Minibinder designs against a bS18 alanine acetyltransferase

The binder covers a patch of strands and loops where nonpolar side chains lie among acidic residues and arginines. This surface belongs to the [ribosomal protein bS18]-alanine N-acetyltransferase of Propionibacteriales. All structures are predicted, and every binding outcome is inferred from them rather than measured.

Target sequence: MIRIRPASSEDLAVLRALETACFGRDAWGEEAIEGELAGVPATRCVLTAEDPEAAGDPCDVIVGYASLLAVDATADVQRIAVRPDRRREGIGQLLLDALLETARERGCAEALLEVRDDNTAAIAMYEAVGFAEIARRRGYYHGCVDARVLRLAPV

Starting 94-residue binder: SSVPENVAAVRGHYEKGKASIEKKEFGKAEQYILRAMTVVLLASDDQDVKDAAFDLADEAYDELDAYAYGEGTQQGALDALESNNNDLIAILRS

The two are predicted to dock like this:
């Protein structure tokens, strides 16, 4: 059973490892991750996904994380990351559902996100909960891949 | 939304953005830039218009970051938001 819990500064090393594993040269650095954590709980929500049955290294327990920025009526889903070897097990959906629940609790009327056009699994997940494309940033990722801007309203 | 409603929304977002800069609430200022851009993204189906809105937002983010990291000034960031506001409104009216 995957457990969702708030991230803390103790998770920083694992979150950095997740970023590198998931995003390569697009990975956030330590300062960006620390900035996300520093905004909790005032404007941000940072969550981890844990698999307590994961064997081996304690770092294997954390299988994903997600981050939200919420100001007034708008939530921005800033990150959803699932370890590459743990994808297609519904972990991304659990993280997304938890972020959207937080957005509703904070009174947000809409949620926004950006996603690589070639990330078909993530796009399908977002569309299934009602996100729709409102814009594209052509060639945003290294001149080659568009960023799709998706919006959910109401949340 | 109508052009006047969209213009009013952009102005409102940038008034809150400028207030956030004055309080050094950079995350909030960033969010208000995003919200103003999103008004334009929702108002138009024209990709060139959307690209212009993205470029304007990037310019505003750069000035905000310059202030946040000590490379610029508060007044510089406020002036950039005011200029950005005027340019977004011009797009909405064009």

Each design mutates the parent sequence, meaning the best binder so far. Mutated residues always belong to the binder, and their contact partners to the target.

1. What does D58Y do in helix 3, where Asp58 forms a salt bridge with target Arg137? The design ranks far worse and is set aside. The binder shifts, and Tyr58 hydrogen-bonds to Glu114 and rests against Tyr140. A short acid probably suits this spot better than a neutral ring.

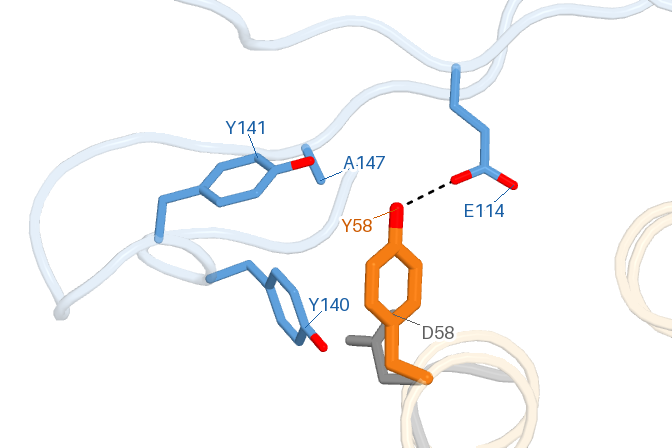
D58Y near target Glu114 and Tyr140, with the old binder laid onto the new pose, the old side chain gray, the new one orange and target residues blue. Each close-up shows one of several predicted models, with close polar atoms joined by dashes; a bond that most other predictions lack is treated as absent in the text.

2. In helix 2, Gln31 touches target Leu69 and Val71 and hydrogen-bonds to the Thr74 backbone, so how does Q31S fare? It scores far above the start and becomes the parent sequence. Ser31 keeps only the Val71 contact, suggesting that a smaller side chain lets the helix sit more comfortably against the strands.

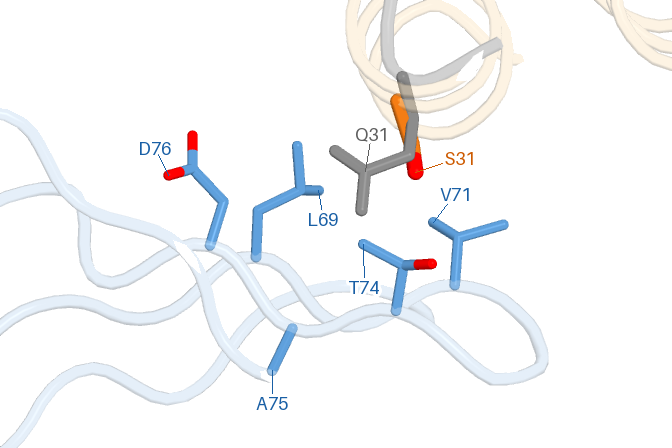
Q31S beside target Leu69, Val71 and Thr74.

3. What happens when D58E lengthens the acid that pairs with target Arg137? The design scores far below the parent sequence. The binder moves, Glu58 lies against Tyr140, and binder Glu30 loses its salt bridge to Arg44. Length appears to matter as well as charge.

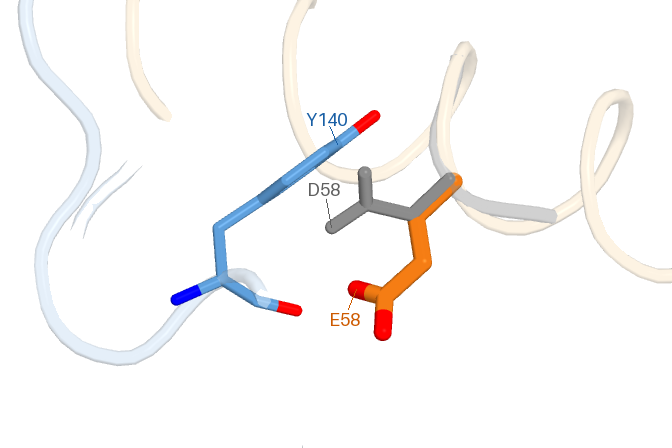
D58E near target Tyr140, with the old binder overlaid on the new pose.

4. How does S31G/K50F rank, given that Ser31 touches target Val71, while Lys50 touches Ala135 and hydrogen-bonds to the Ile134 backbone? It ranks far worse. Gly31 only grazes the target, and Phe50 keeps the Ala135 contact without the hydrogen bond. Either loss could contribute.

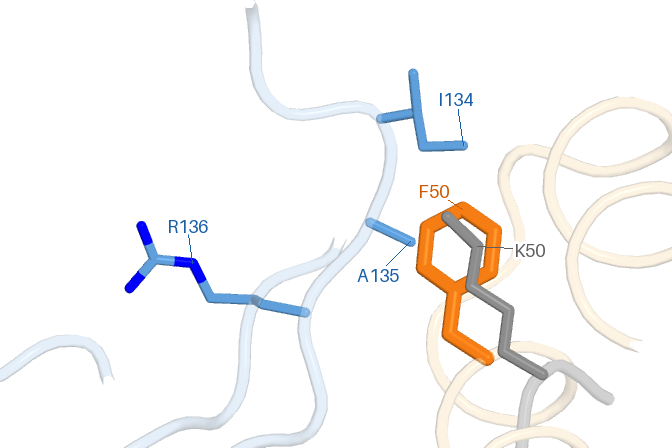
K50F beside target Ile134 and Ala135.

5. What comes of D51E, where Asp51 makes a salt bridge with target Arg138? The ranking hardly moves, so the parent sequence stays. Glu51 hydrogen-bonds to the Arg138 backbone instead, which suggests that this salt bridge is replaceable.

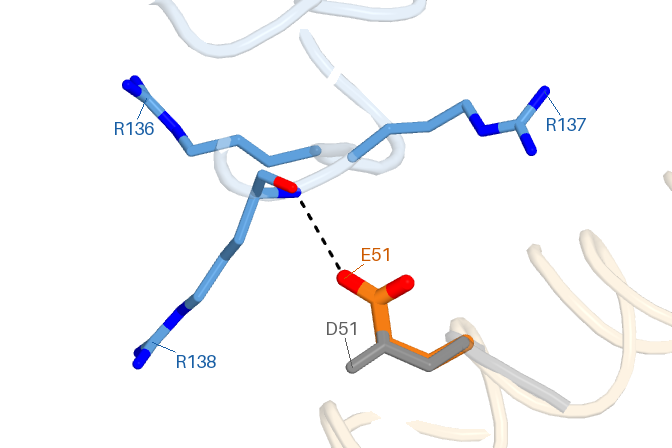
D51E alongside target Arg136, Arg137 and Arg138.

6. What is the effect of E30T/F54Y? Glu30 pairs with target Arg44, hydrogen-bonds to Gln78 and touches Leu69, while Phe54 lies across Ala135, Arg136, Arg137 and Val149. This design ranks far worse. Thr30 has no lasting contact, and Tyr54 retains only Arg137 and Val149. The cost may come from the lost charge, the reduced packing or both.

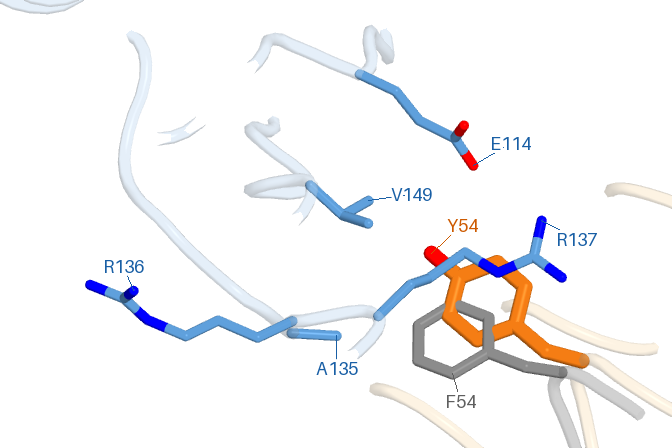
F54Y among target Ala135, Arg136, Arg137 and Val149.

7. Gly27 just brushes target Thr43, Arg44, Leu69 and Val71, so what does G27Y do? It scores far below the parent sequence. Tyr27 leans on Arg44, and binder Glu30 loses its hold on Arg44 and Leu69. The ring probably crowds out that salt bridge.

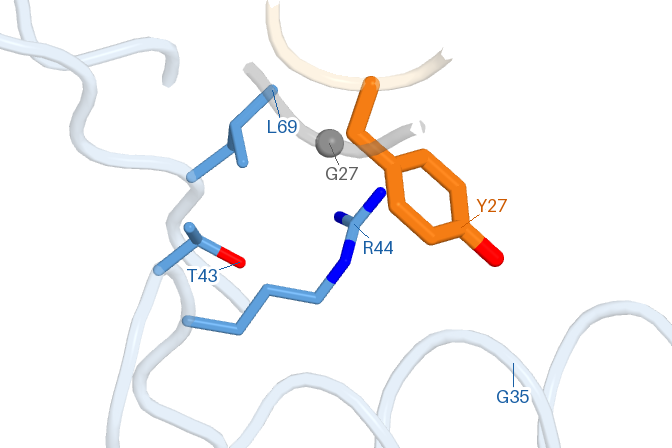
G27Y next to target Thr43, Arg44 and Leu69.

8. How does Q47P/D58E fare? Gln47 hydrogen-bonds to the backbone of target Arg136 and touches Arg138, and Asp58 pairs with Arg137. The pair ranks far worse. Pro47 loses the hydrogen bond and scarcely reaches Arg138, although Glu58 keeps the salt bridge this time. Since D58E also does badly alone, the proline need not be the cause.

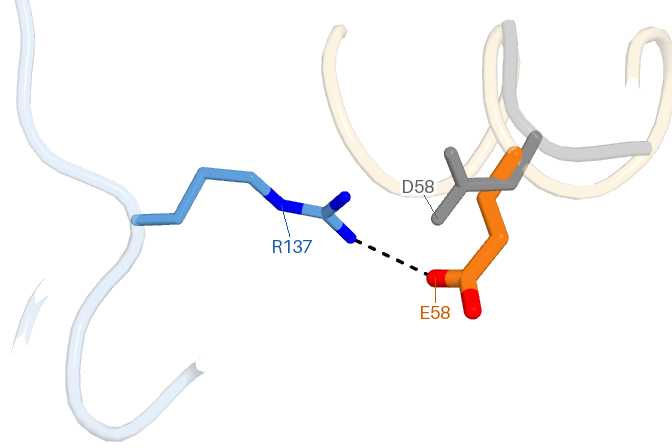
D58E with target Arg137.

9. What follows from R35Q/M37R in helix 2? Arg35 forms a salt bridge with target Asp72 and hydrogen-bonds to Thr74 and the Val71 backbone, while Met37 has no consistent partner. The design ranks better, and both mutations join Q31S in the parent sequence. Gln35 keeps the backbone bond and touches Thr74. Arg37 pairs with Glu114, despite the nearby positive charge of target Arg137. The new salt bridge may outweigh the lost one, but neither mutation is tested alone.

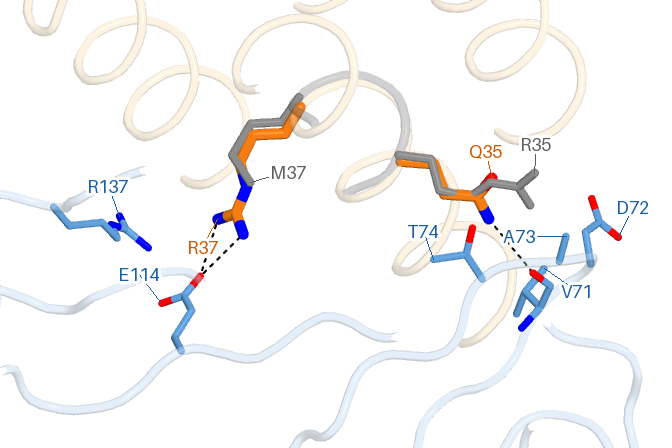
R35Q/M37R with target Val71, Asp72, Thr74, Glu114 and Arg137.

10. With Gln35 touching target Thr74 and bonded to the Val71 backbone, where does Q35Y land? It scores below the parent sequence. Tyr35 lies against both residues and hydrogen-bonds to both backbones, so its contacts do not explain the decline.

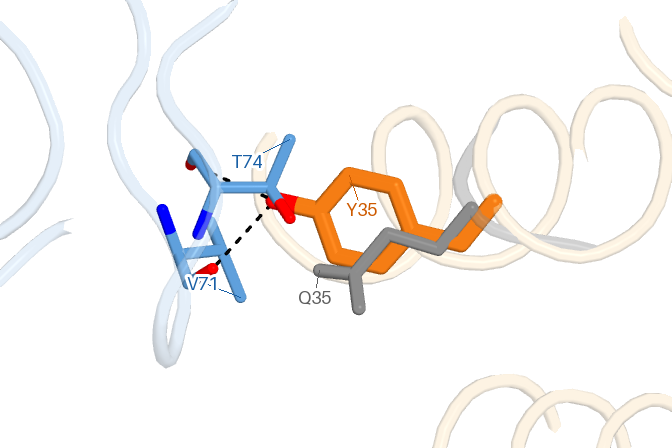
Q35Y beside target Val71 and Thr74.

11. What does T38L do where Thr38 only skims target Leu112 and Ile134? It ranks about level and is not kept. Leu38 settles against Leu112, a reasonable nonpolar match that seems to add little.

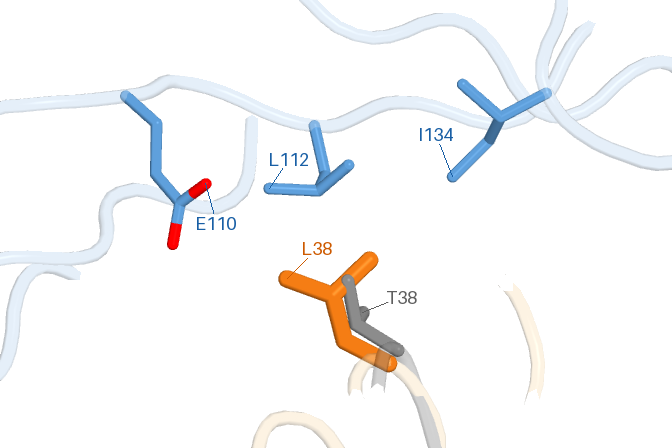
T38L near target Leu112 and Ile134.

12. How does L34M/L42I compare, when Leu34 grazes target Asp76 and Leu42 rests on Ile134 and Arg151? It scores about the same, and the parent sequence stands. Met34 reaches Thr74, Asp76 and Leu112, whereas Ile42 keeps only Arg151. Gain and loss may cancel, or both may be unimportant.

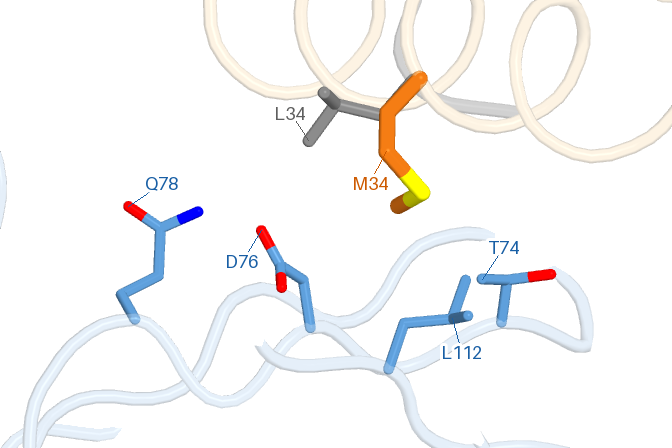
L34M among target Thr74, Asp76 and Leu112.

13. What about G27D/S31G, where Gly27 makes only glancing contacts and Ser31 touches target Leu69 and Val71? The ranking is essentially unchanged, and neither mutation is kept. Asp27 pairs with Arg44, hydrogen-bonds to Thr43 and touches Leu69, while Gly31 makes little contact. The acid's gains may offset the missing serine.

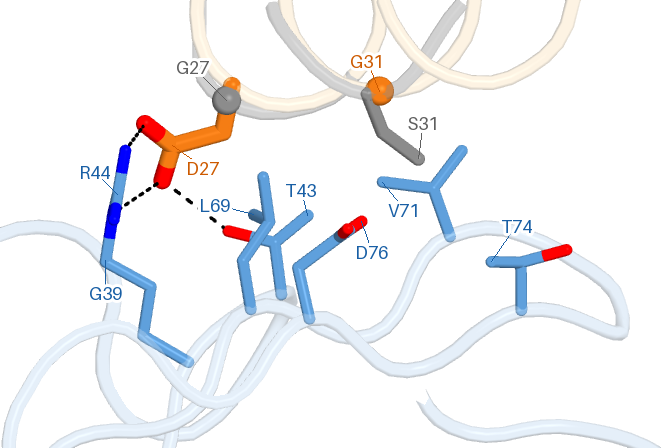
G27D/S31G with target Thr43, Arg44, Leu69 and Val71.

14. Lys50 touches target Ala135 and bonds to the Ile134 backbone, so what does K50Y change? The design roughly ties with the parent sequence, which stays. Tyr50 keeps only the Ala135 contact. The backbone bond thus looks dispensable, and its loss alone is unlikely to explain design 4.

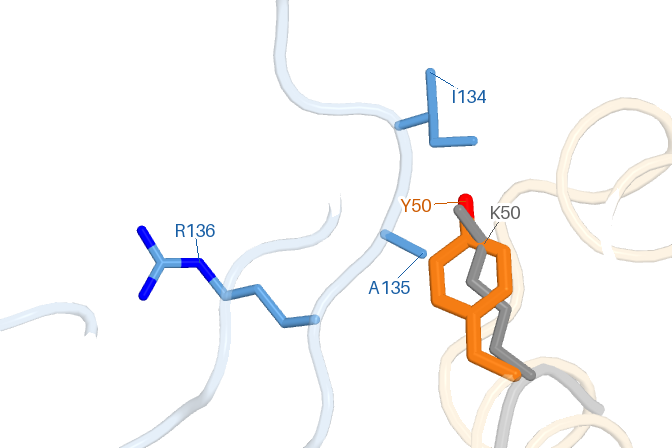
K50Y next to target Ile134 and Ala135.

15. How does L34S fare, given Leu34's faint contact with target Asp76? It ranks about the same and is not carried forward. Ser34 hydrogen-bonds to Asp76, and the position appears to accept polar and nonpolar side chains alike.

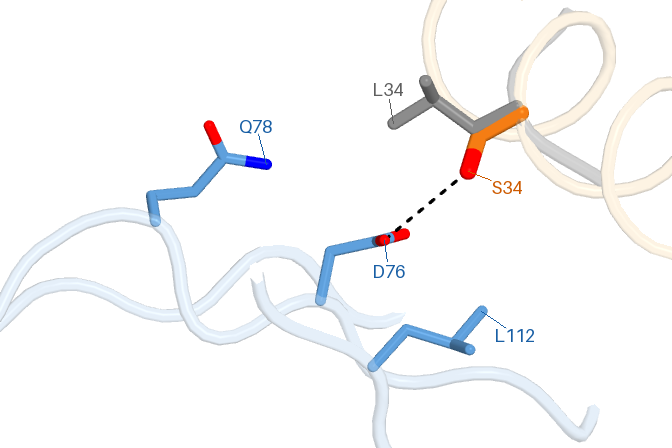
L34S near target Asp76, Gln78 and Leu112.

16. What happens when Y69F alters Tyr69 in helix 3, which hydrogen-bonds to the backbone of target Glu31? The design scores about level, leaving the parent sequence in place. Lacking the hydroxyl, Phe69 has no persistent contact, so that bond probably contributes little.

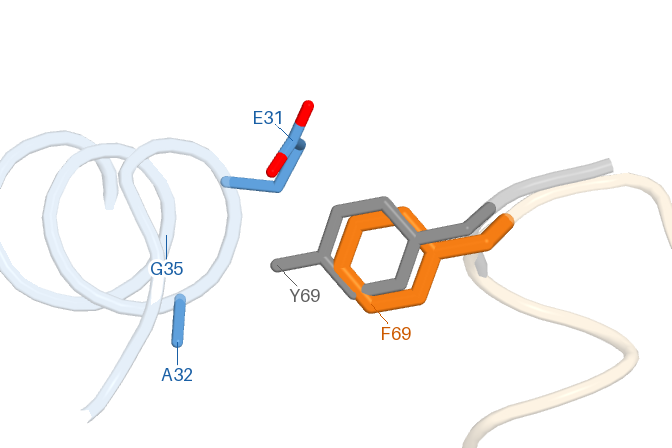
Y69F with target Glu31, Ala32 and Gly35.

The best overall is design 9, carrying Q31S/R35Q/M37R. It ranks far better than the start, and its interface is predicted with confidence.

Final sequence: SSVPENVAAVRGHYEKGKASIEKKEFGKAESYILQARTVVLLASDDQDVKDAAFDLADEAYDELDAYAYGEGTQQGALDALESNNNDLIAILRS

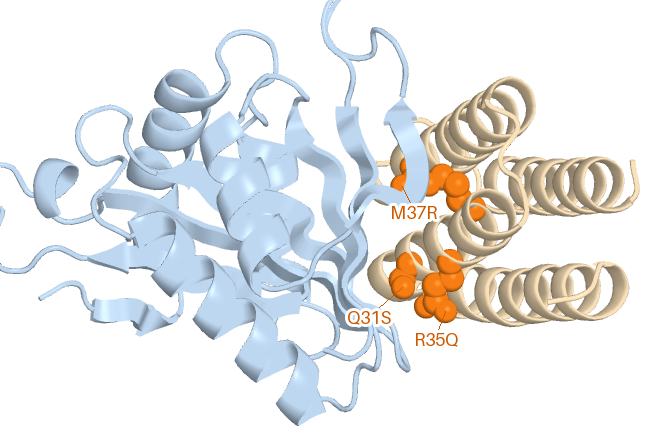
The final complex, with the target pale blue, the binder pale orange and the Q31S/R35Q/M37R side chains as orange spheres.

In binder helix 2, the predictions favor a small serine at 31 against target Leu69 and Val71, and an acid at 30 facing target Arg44. They also favor Gln35 and Arg37 together, reaching the target's Val71 backbone and Glu114 respectively. Binder Leu41 and Leu42 supply nonpolar contact around target Ile134.

In helix 3, they favor aspartate at 58 opposite target Arg137. Binder Gln47 and Phe54, which cover the neighboring strand and loop residues, are sensible to keep, although they, like binder Glu30, are changed only in double mutants.

Binder positions 34, 38, 51 and 69 tolerate the mutations tried, as does 50 for tyrosine. For predicted binding, the changes to avoid are tyrosine at 27, 35 or 58, and even the modest step to glutamate at 58.